Mutational analysis of a minibinder designed against a Pectobacterium DUF3168 protein

The target was a DUF3168 domain-containing protein from Pectobacterium, and the sequence used may represent one domain of it.

Target sequence: MTETDIYPLISDLSGGNVYPYIIPLNAEGEPAISPPWVVFSFVSQPSADVLCGPAETTSSVQFDVYAKTIAQAREICAEVIAALSPLAPGNQMLTQGHDTESSLYRCTAELQFID

Starting binder, 94 residues: SLLIRRVKSIIRQKVSKEEKAKQFAEILLEEAKEYSPELRKVLEEFAEKLKNAKSEKEIKKARKEFKEKVDKLPPDLIHEGKKYLAFAKVVFNN

Predicted starting complex, target first:
Amino acid sequence: MTETDIYPLISDLSGGNVYPYIIPLNAEGEPAISPPWVVFSFVSQPSADVLCGPAETTSSVQFDVYAKTIAQAREICAEVIAALSPLAPGNQMLTQGHDTESSLYRCTAELQFID
Amino acid sequence: SLLIRRVKSIIRQKVSKEEKAKQFAEILLEEAKEYSPELRKVLEEFAEKLKNAKSEKEIKKARKEFKEKVDKLPPDLIHEGKKYLAFAKVVFNN
């Protein structure tokens, strides 16, 4: 599974503000886009206490939704999860926070995909 | 988030793109130390080309060559390489 499997399913969410790894920045190093936005990243899985098998690949993808309110961040996060349902993700984890530097709320979904 | 902060710091500087390329290359060399030899070599080659780039055109060529090498990485390394492609795009394309 790659970024090209994920992006088409969610690209219209958050007003089209969907980016892998980092959002566009302007010449001042500030966001070049307005919230809300979604950042997604393939993340390394921590070593399990069982042997890692190569027969099936598990991809762990983290989705960070940033918005001016926590309610909007949660709503878009739910839309992301729903849009990814065709890929049958498992092991959903949700966390929430506030980014003091940007003064934005964040909802993070980490989903696992078997390909 | 240290990587994001360092990239923002580079962007904010009022220096040439060639100087920004040298600074990003330093980040790449530090990051490369944490990776397996296959990915480390790809990052170090990119960093070396960025350090030696004398024009924006040479920077764009280095980024294209880096993308080609990242696209050939095995599945367990390719996403880390794509992360550095995304950061390079932000540094150089604004």

The site comprised the target's N-terminal Met1, Thr2 and Glu3, the nearby Phe42 and Ser44, and a mostly loop segment from Pro20 to Glu30 that is hydrophobic at first and acidic toward its end. The binder faced it with helices 1 and 5. No experimental data were used, so all structures, rankings and binding effects are computed predictions. Each candidate added mutations to the current lead, initially the starting binder, and was compared with it.

The first candidate, I11V/R12E/A86G, ranked far lower and gave no reliable model of the complex. In binder helix 1, Ile11 had rested against target Leu25 and Ala27, while Arg12 hydrogen-bonded to the backbone of target Glu28 and formed a salt bridge with Glu30. Glutamate would bring like charges together there, and glycine removed the methyl group that had touched target Tyr21.

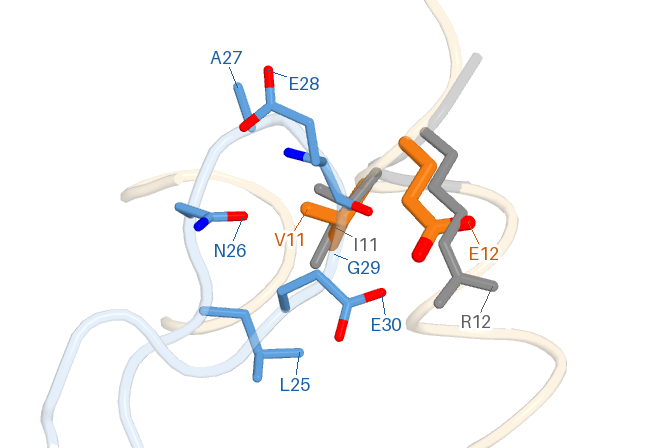
R12E and I11V overlaid on the lead's pose near target Leu25 to Glu30, with old side chains gray, new ones orange and target residues blue. Here and below, any dashes link polar atoms that lie close in one sampled model; only those that persist from model to model count as bonds in the text.

R12F/K82H/F87M also ranked far lower, with its binding mode unresolved. It gave up the positive charges that had paired with target Glu30 and Glu3, along with the aromatic ring beside target Ile22. Any of these losses could have contributed.

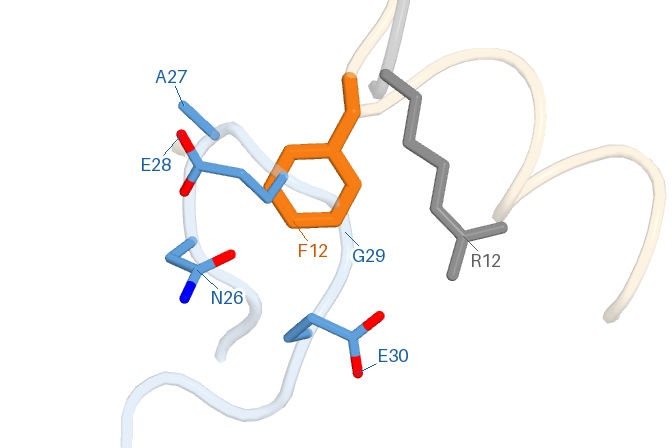
R12F overlaid on the lead's pose beside target Asn26 to Glu30.

E68K/H79F/A86P fell far down the ranking and could not be placed reliably. His79, in binder helix 5, had hydrogen-bonded to target Glu3 and the Met1 backbone while lying against Thr2 and Phe42, and its own backbone bonded to target Tyr21. Phenylalanine lacks histidine's polar nitrogens, and proline at 86 may have distorted the helix. Binder Glu68 had made no lasting target contact.

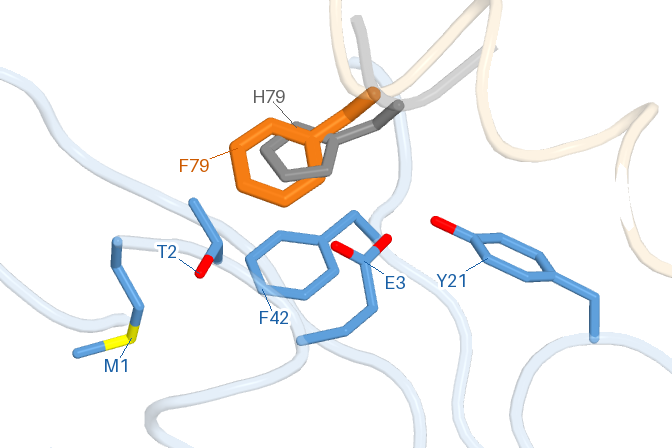
H79F overlaid on the lead's pose among target Met1, Thr2, Glu3, Tyr21 and Phe42.

With K8R/A86T/F87Y, the ranking was again far lower. Binder Arg8 kept the lysine's contacts with target Leu25 and Glu101 and added a hydrogen bond to the Gly29 backbone and a salt bridge to Glu30. Binder Thr86 and Tyr87 stayed against target Tyr21 and Ile22, although binder Val90 lost touch with Ile22. These contacts did not explain so large a drop.

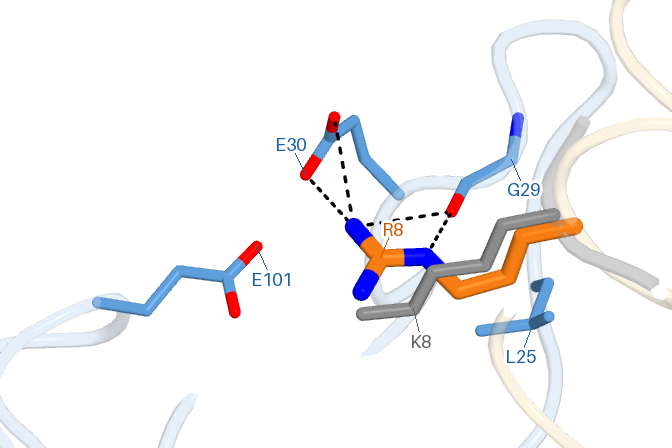
K8R with target Leu25, Gly29, Glu30 and Glu101.

K82Q/V90N ranked higher and became the current lead. In binder helix 5, Val90 had offered only nonpolar contact with target Ile22 and Leu25, whereas Asn90 stayed against Leu25 and hydrogen-bonded to the backbone of Ile23 and Leu25. A small amide plausibly suited the loop's exposed peptide groups. Binder Gln82 traded the salt bridge to target Glu3 for simple contact, and Ala86 eased away from target Tyr21. The two mutations were not tested separately.

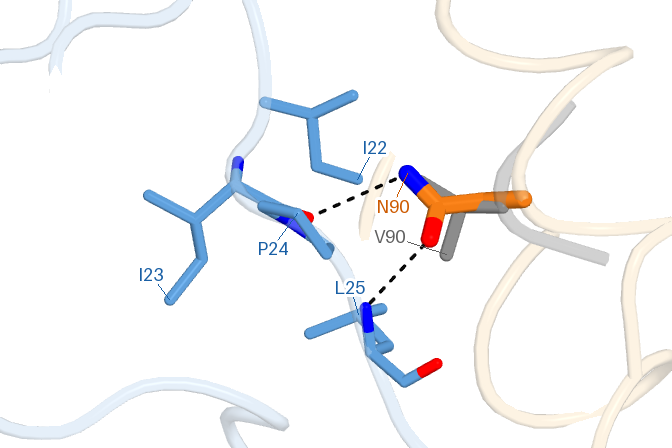
V90N beside target Ile22, Ile23, Pro24 and Leu25.

Y35F/A86E/N90S placed lower than the new lead. Binder Glu86 reached target Pro20 and Tyr21, which alanine had only grazed, and position 35 remained out of steady contact. Binder Ser90 touched target Ile22 but lacked the asparagine's backbone hydrogen bonds, a possible cause of the decline. Binder Asn94 also lost contact with target Asn26.

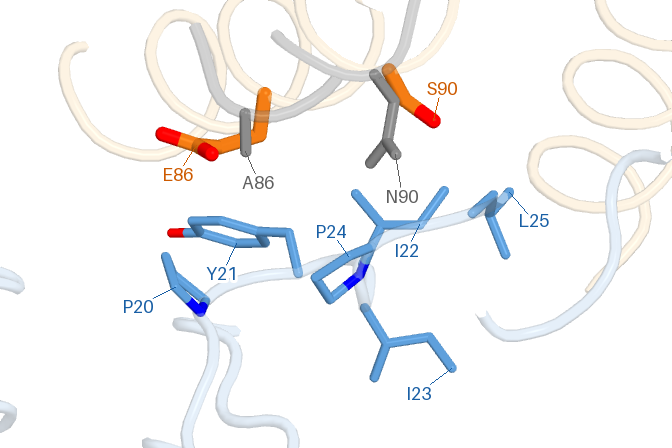
N90S and A86E along target Pro20 to Leu25.

For I4L/R12L/K83F, the ranking was far lower and no dependable pose emerged. The replaced binder residues had touched target Ile22, Glu28 and Tyr21, respectively. Leucine at 12 offered no charge to complement the acidic loop, and a rigid ring at 83 may have fitted Tyr21 less well than the flexible lysine.

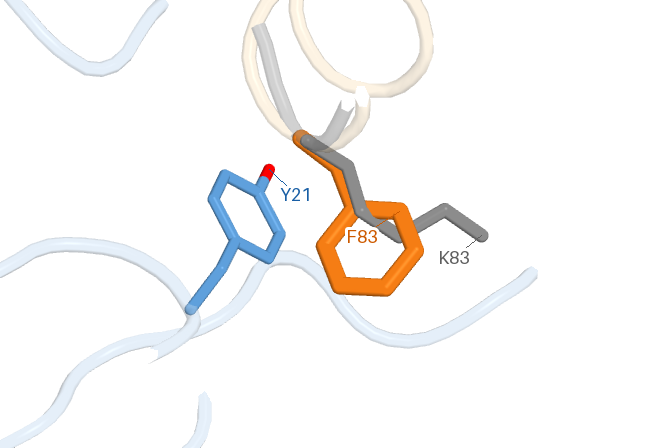
K83F overlaid on the lead's pose next to target Tyr21.

I4L/I78L/F87Y ranked higher and was carried forward. Binder Leu4 and Tyr87 both preserved their predecessors' contact with target Ile22, while Leu78 settled against target Thr2 where isoleucine had only brushed Glu3. These conservative changes may have refined the nonpolar fit. I4L and F87Y had each appeared in a much lower-ranked candidate, so their effects evidently had to be read alongside the accompanying mutations.

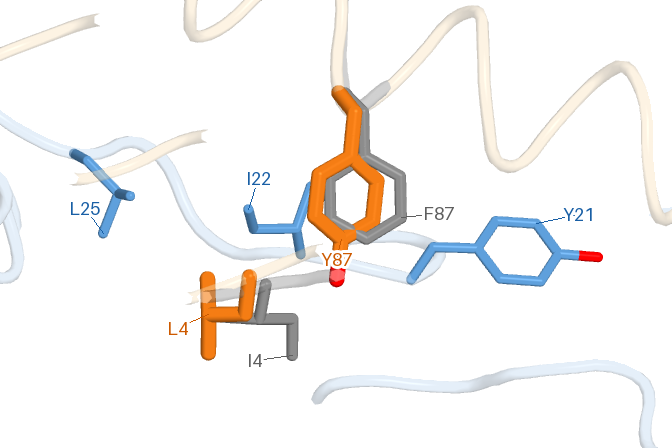
I4L and F87Y with target Tyr21, Ile22 and Leu25.

R12H/H79M/A86F dropped far below the current lead, leaving the pose uncertain. At binder position 12, histidine is shorter than arginine and mostly neutral, making it a poor partner for target Glu30. Methionine at 79 could not donate hydrogen bonds to target Met1 or Glu3, and phenylalanine added considerable bulk at 86.

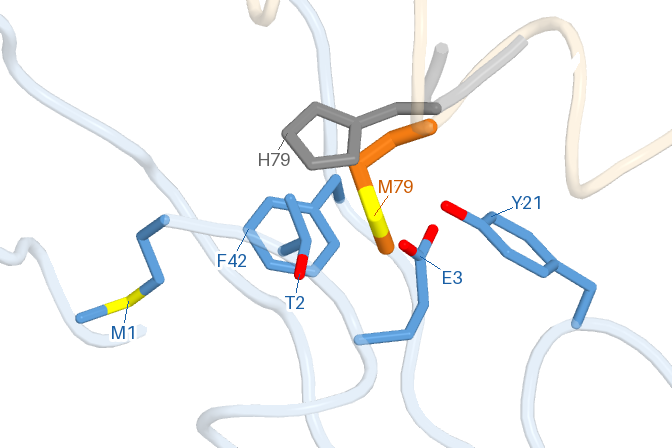
H79M overlaid on the lead's pose among target Met1, Thr2, Glu3, Tyr21 and Phe42.

The combination L4I/I11H/R12Q ranked far lower, without a trustworthy complex. Besides reverting position 4, it put a polar ring where binder Ile11 had met target Leu25 and Ala27, and removed the charge facing target Glu30. Both changes probably matched the loop less well.

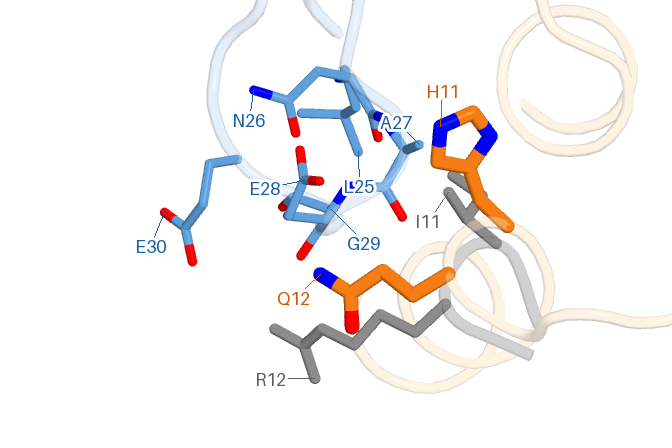
I11H and R12Q overlaid on the lead's pose along target Leu25 to Glu30.

I11M/H79L/N90M likewise ranked far lower and yielded no reliable placement. Nonpolar side chains at binder positions 79 and 90 could not reproduce the hydrogen bonds to the target's N-terminus and loop backbone. Methionine at 11 kept the hydrophobic character facing target Leu25 but changed the shape.

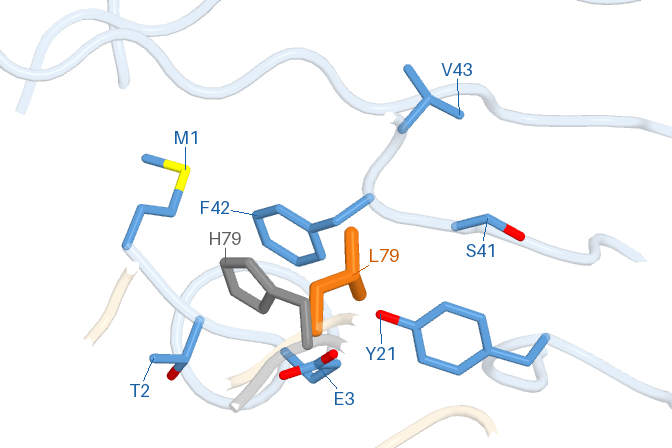
H79L overlaid on the lead's pose near target Met1 to Glu3, Tyr21 and Phe42.

A far lower rank followed H79W/Y87L, whose binding mode was also unclear. Tryptophan can donate a hydrogen bond, but may have been too large for the space binder His79 occupied by target Thr2 and Phe42. Leucine at 87 removed the ring lying against target Ile22.

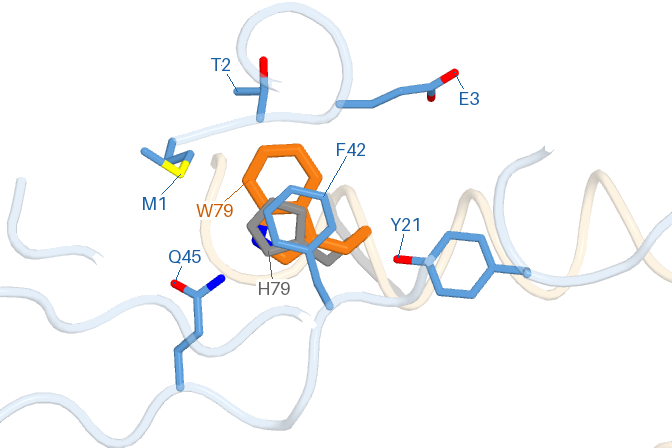
H79W with target Met1, Thr2, Glu3, Tyr21, Phe42 and Gln45.

R12Y/Q82K ranked far lower, and its pose was not resolved. Position 82, beside target Glu3, merely returned to the lysine that the starting binder had accommodated. The loss of binder Arg12 and its interactions with target Glu28 and Glu30 was therefore the likelier cause.

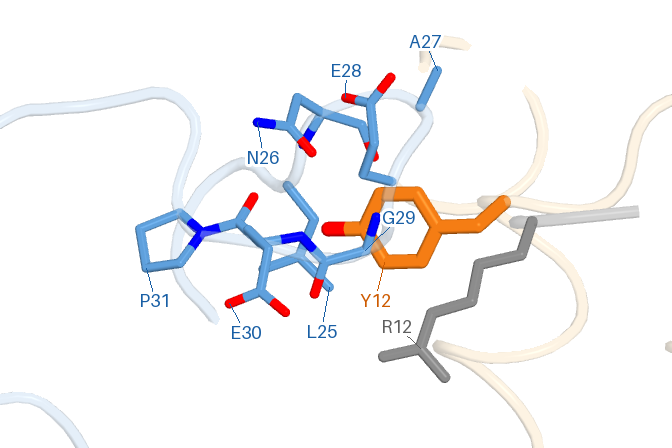
R12Y overlaid on the lead's pose beside target Leu25 to Pro31.

L4W/Q82N/N94L came in lower. Binder Trp4 reached target Leu25 as well as Ile22, and Ala86 regained target Tyr21, but Lys8 lost its Leu25 contact. Binder Asn82 gained a hydrogen bond to target Glu3 while His79 lost its own, suggesting competition for that carboxylate. At the binder's C-terminus, Asn94 had hydrogen-bonded to the backbone of target Leu25 and Ala27, and leucine made no steady contact. The added contacts apparently did not offset these losses.

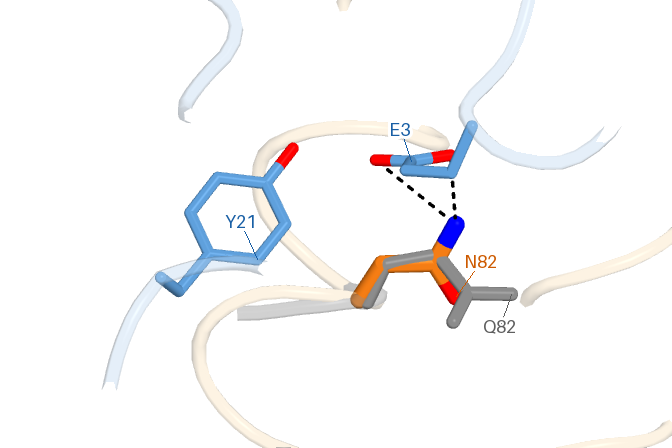
Q82N with target Glu3 and Tyr21.

K8R/E80N/A86E ranked higher and took over as the current lead. Binder Arg8 exchanged the lysine's contact with target Leu25 for a hydrogen bond to the Gly29 backbone and a salt bridge to Glu30, roles well suited to a guanidinium group. Binder Asn80 hydrogen-bonded to target Ser44, which glutamate had only skimmed in the previous lead, and Glu86 lay against target Pro20 and Tyr21. Binder Gln82 and Asn90 also gained contact with target Tyr21 and Ile22, respectively. K8R and A86E had both appeared in lower-ranked combinations, and no single mutation could be credited.

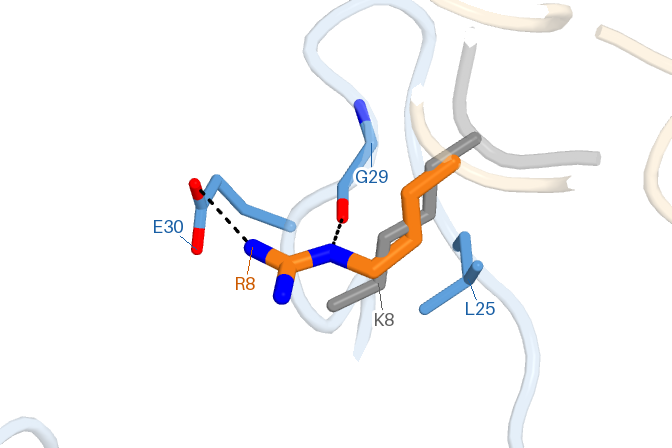
K8R with target Leu25, Gly29 and Glu30.

K14R/L78F/H79Q ranked far lower. Binder Gln79 stayed against target Thr2 and Phe42 and hydrogen-bonded to Tyr21, but lost the histidine's bonds to Met1 and Glu3. Binder Arg14 and Phe78 made no lasting contact where their predecessors had made marginal ones. Although binder Ile11 gained target Gly29, Asn90 lost its bond to target Ile23 and its packing against Leu25, suggesting that the disturbance spread along the interface.

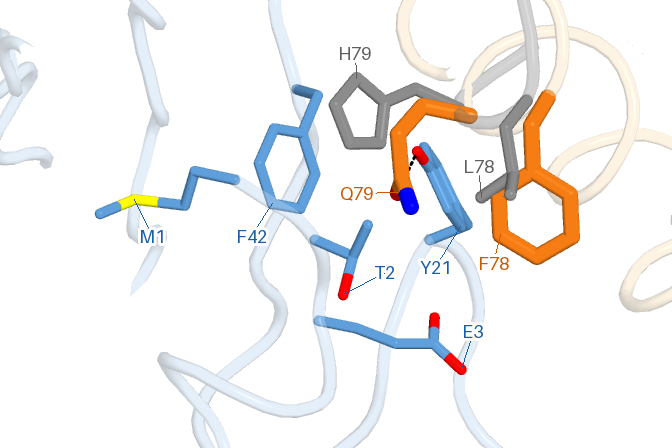
H79Q and L78F near target Met1, Thr2, Glu3, Tyr21 and Phe42.

With L4P/H79Q/Q82I, the rank was far lower and the complex could not be modelled with confidence. Beyond the loss of binder His79, proline may have disturbed helix 1 where it met target Ile22, and isoleucine at 82 placed a nonpolar group by the charge of target Glu3.

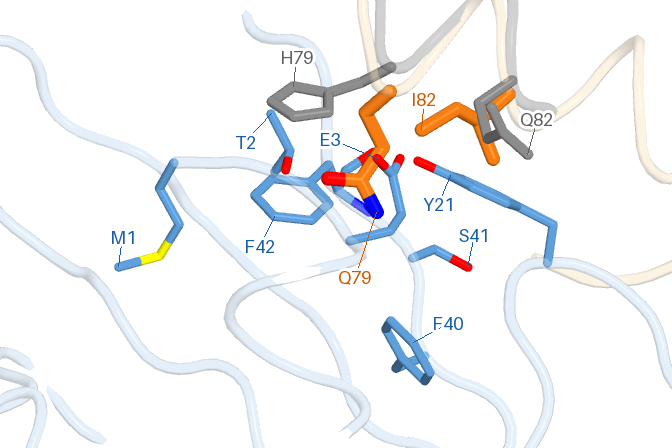
H79Q and Q82I overlaid on the lead's pose near target Met1 to Glu3, Tyr21 and Phe42.

P75I/H79Q also fell far lower. Binder Ile75 touched target Thr2, where proline had only grazed Met1. Binder Gln79 kept hydrogen bonds to target Met1 and Tyr21 and added one to Gln45, but lost Glu3 and Thr2. Binder Gln82 lost its contacts and Asn90 its bond to target Ile23, despite gains by binder Arg8 and Ile11 at target Glu101 and Gly29. Polarity alone thus seemed insufficient at position 79.

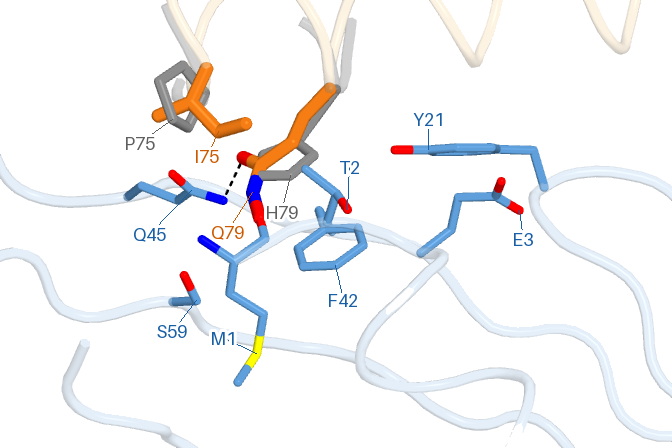
H79Q and P75I near target Met1 to Glu3, Tyr21, Phe42 and Gln45.

I11A/H79F/E86Q ranked far lower, with no credible pose. Alanine removed most of the binder side chain that had covered target Leu25 and Ala27, and phenylalanine again forfeited the histidine's side-chain hydrogen bonds. Glutamine at 86, facing target Pro20 and Tyr21, was the mildest change chemically.

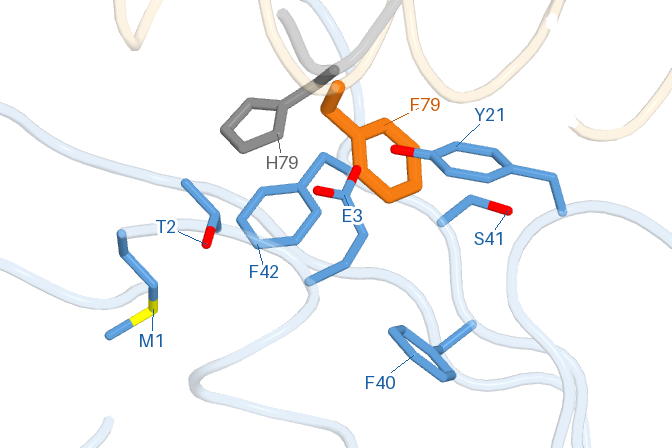
H79F overlaid on the lead's pose near target Met1 to Glu3, Tyr21 and Phe40 to Phe42.

The best design overall was the lead produced by K8R/E80N/A86E, which carried I4L/K8R/I78L/E80N/K82Q/A86E/F87Y/V90N relative to the starting binder. It ranked far higher than the start, and its interface was predicted with confidence.

Final binder: SLLLRRVRSIIRQKVSKEEKAKQFAEILLEEAKEYSPELRKVLEEFAEKLKNAKSEKEIKKARKEFKEKVDKLPPDLLHNGQKYLEYAKNVFNN

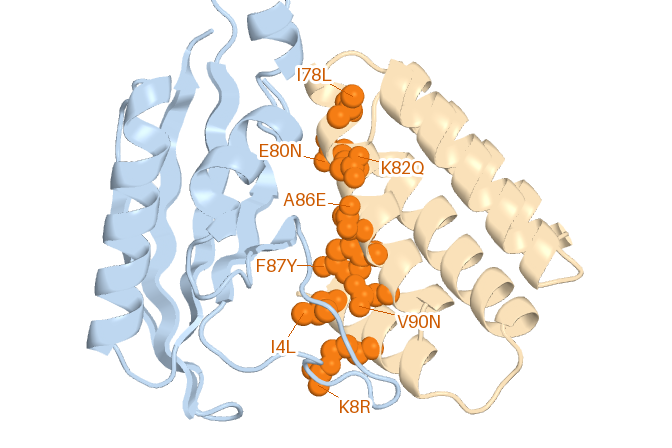
The final complex, with the target pale blue, the binder pale orange and side chains that differ from the start shown as orange spheres.

The predictions favored a binder that held both the target's N-terminus and its loop. At binder position 79 they favored histidine, a compact polar ring able to hydrogen-bond to target Met1 and Glu3 while fitting against Thr2 and Phe42. Toward the acidic end of the loop they favored arginine at 8 and 12, with isoleucine at 11 covering target Leu25 and Ala27. Every candidate that replaced binder Ile11, Arg12 or His79 ranked far lower, although each also carried other mutations.

Along the rest of the site, the preferred design placed leucine at binder position 4 and an aromatic ring at 87 against target Ile22, with Gln82, Lys83 and Glu86 around target Tyr21. Asparagine supplied hydrogen bonds from binder positions 90 and 94 to the target loop's backbone and from 80 to target Ser44. The predictions argued against removing the positive charge at 12, substituting nonpolar residues for the hydrogen-bonding ones at 79, 90 and 94, and introducing proline into the contacting helices. Additional contacts did not by themselves secure a higher rank, particularly when existing hydrogen bonds were lost.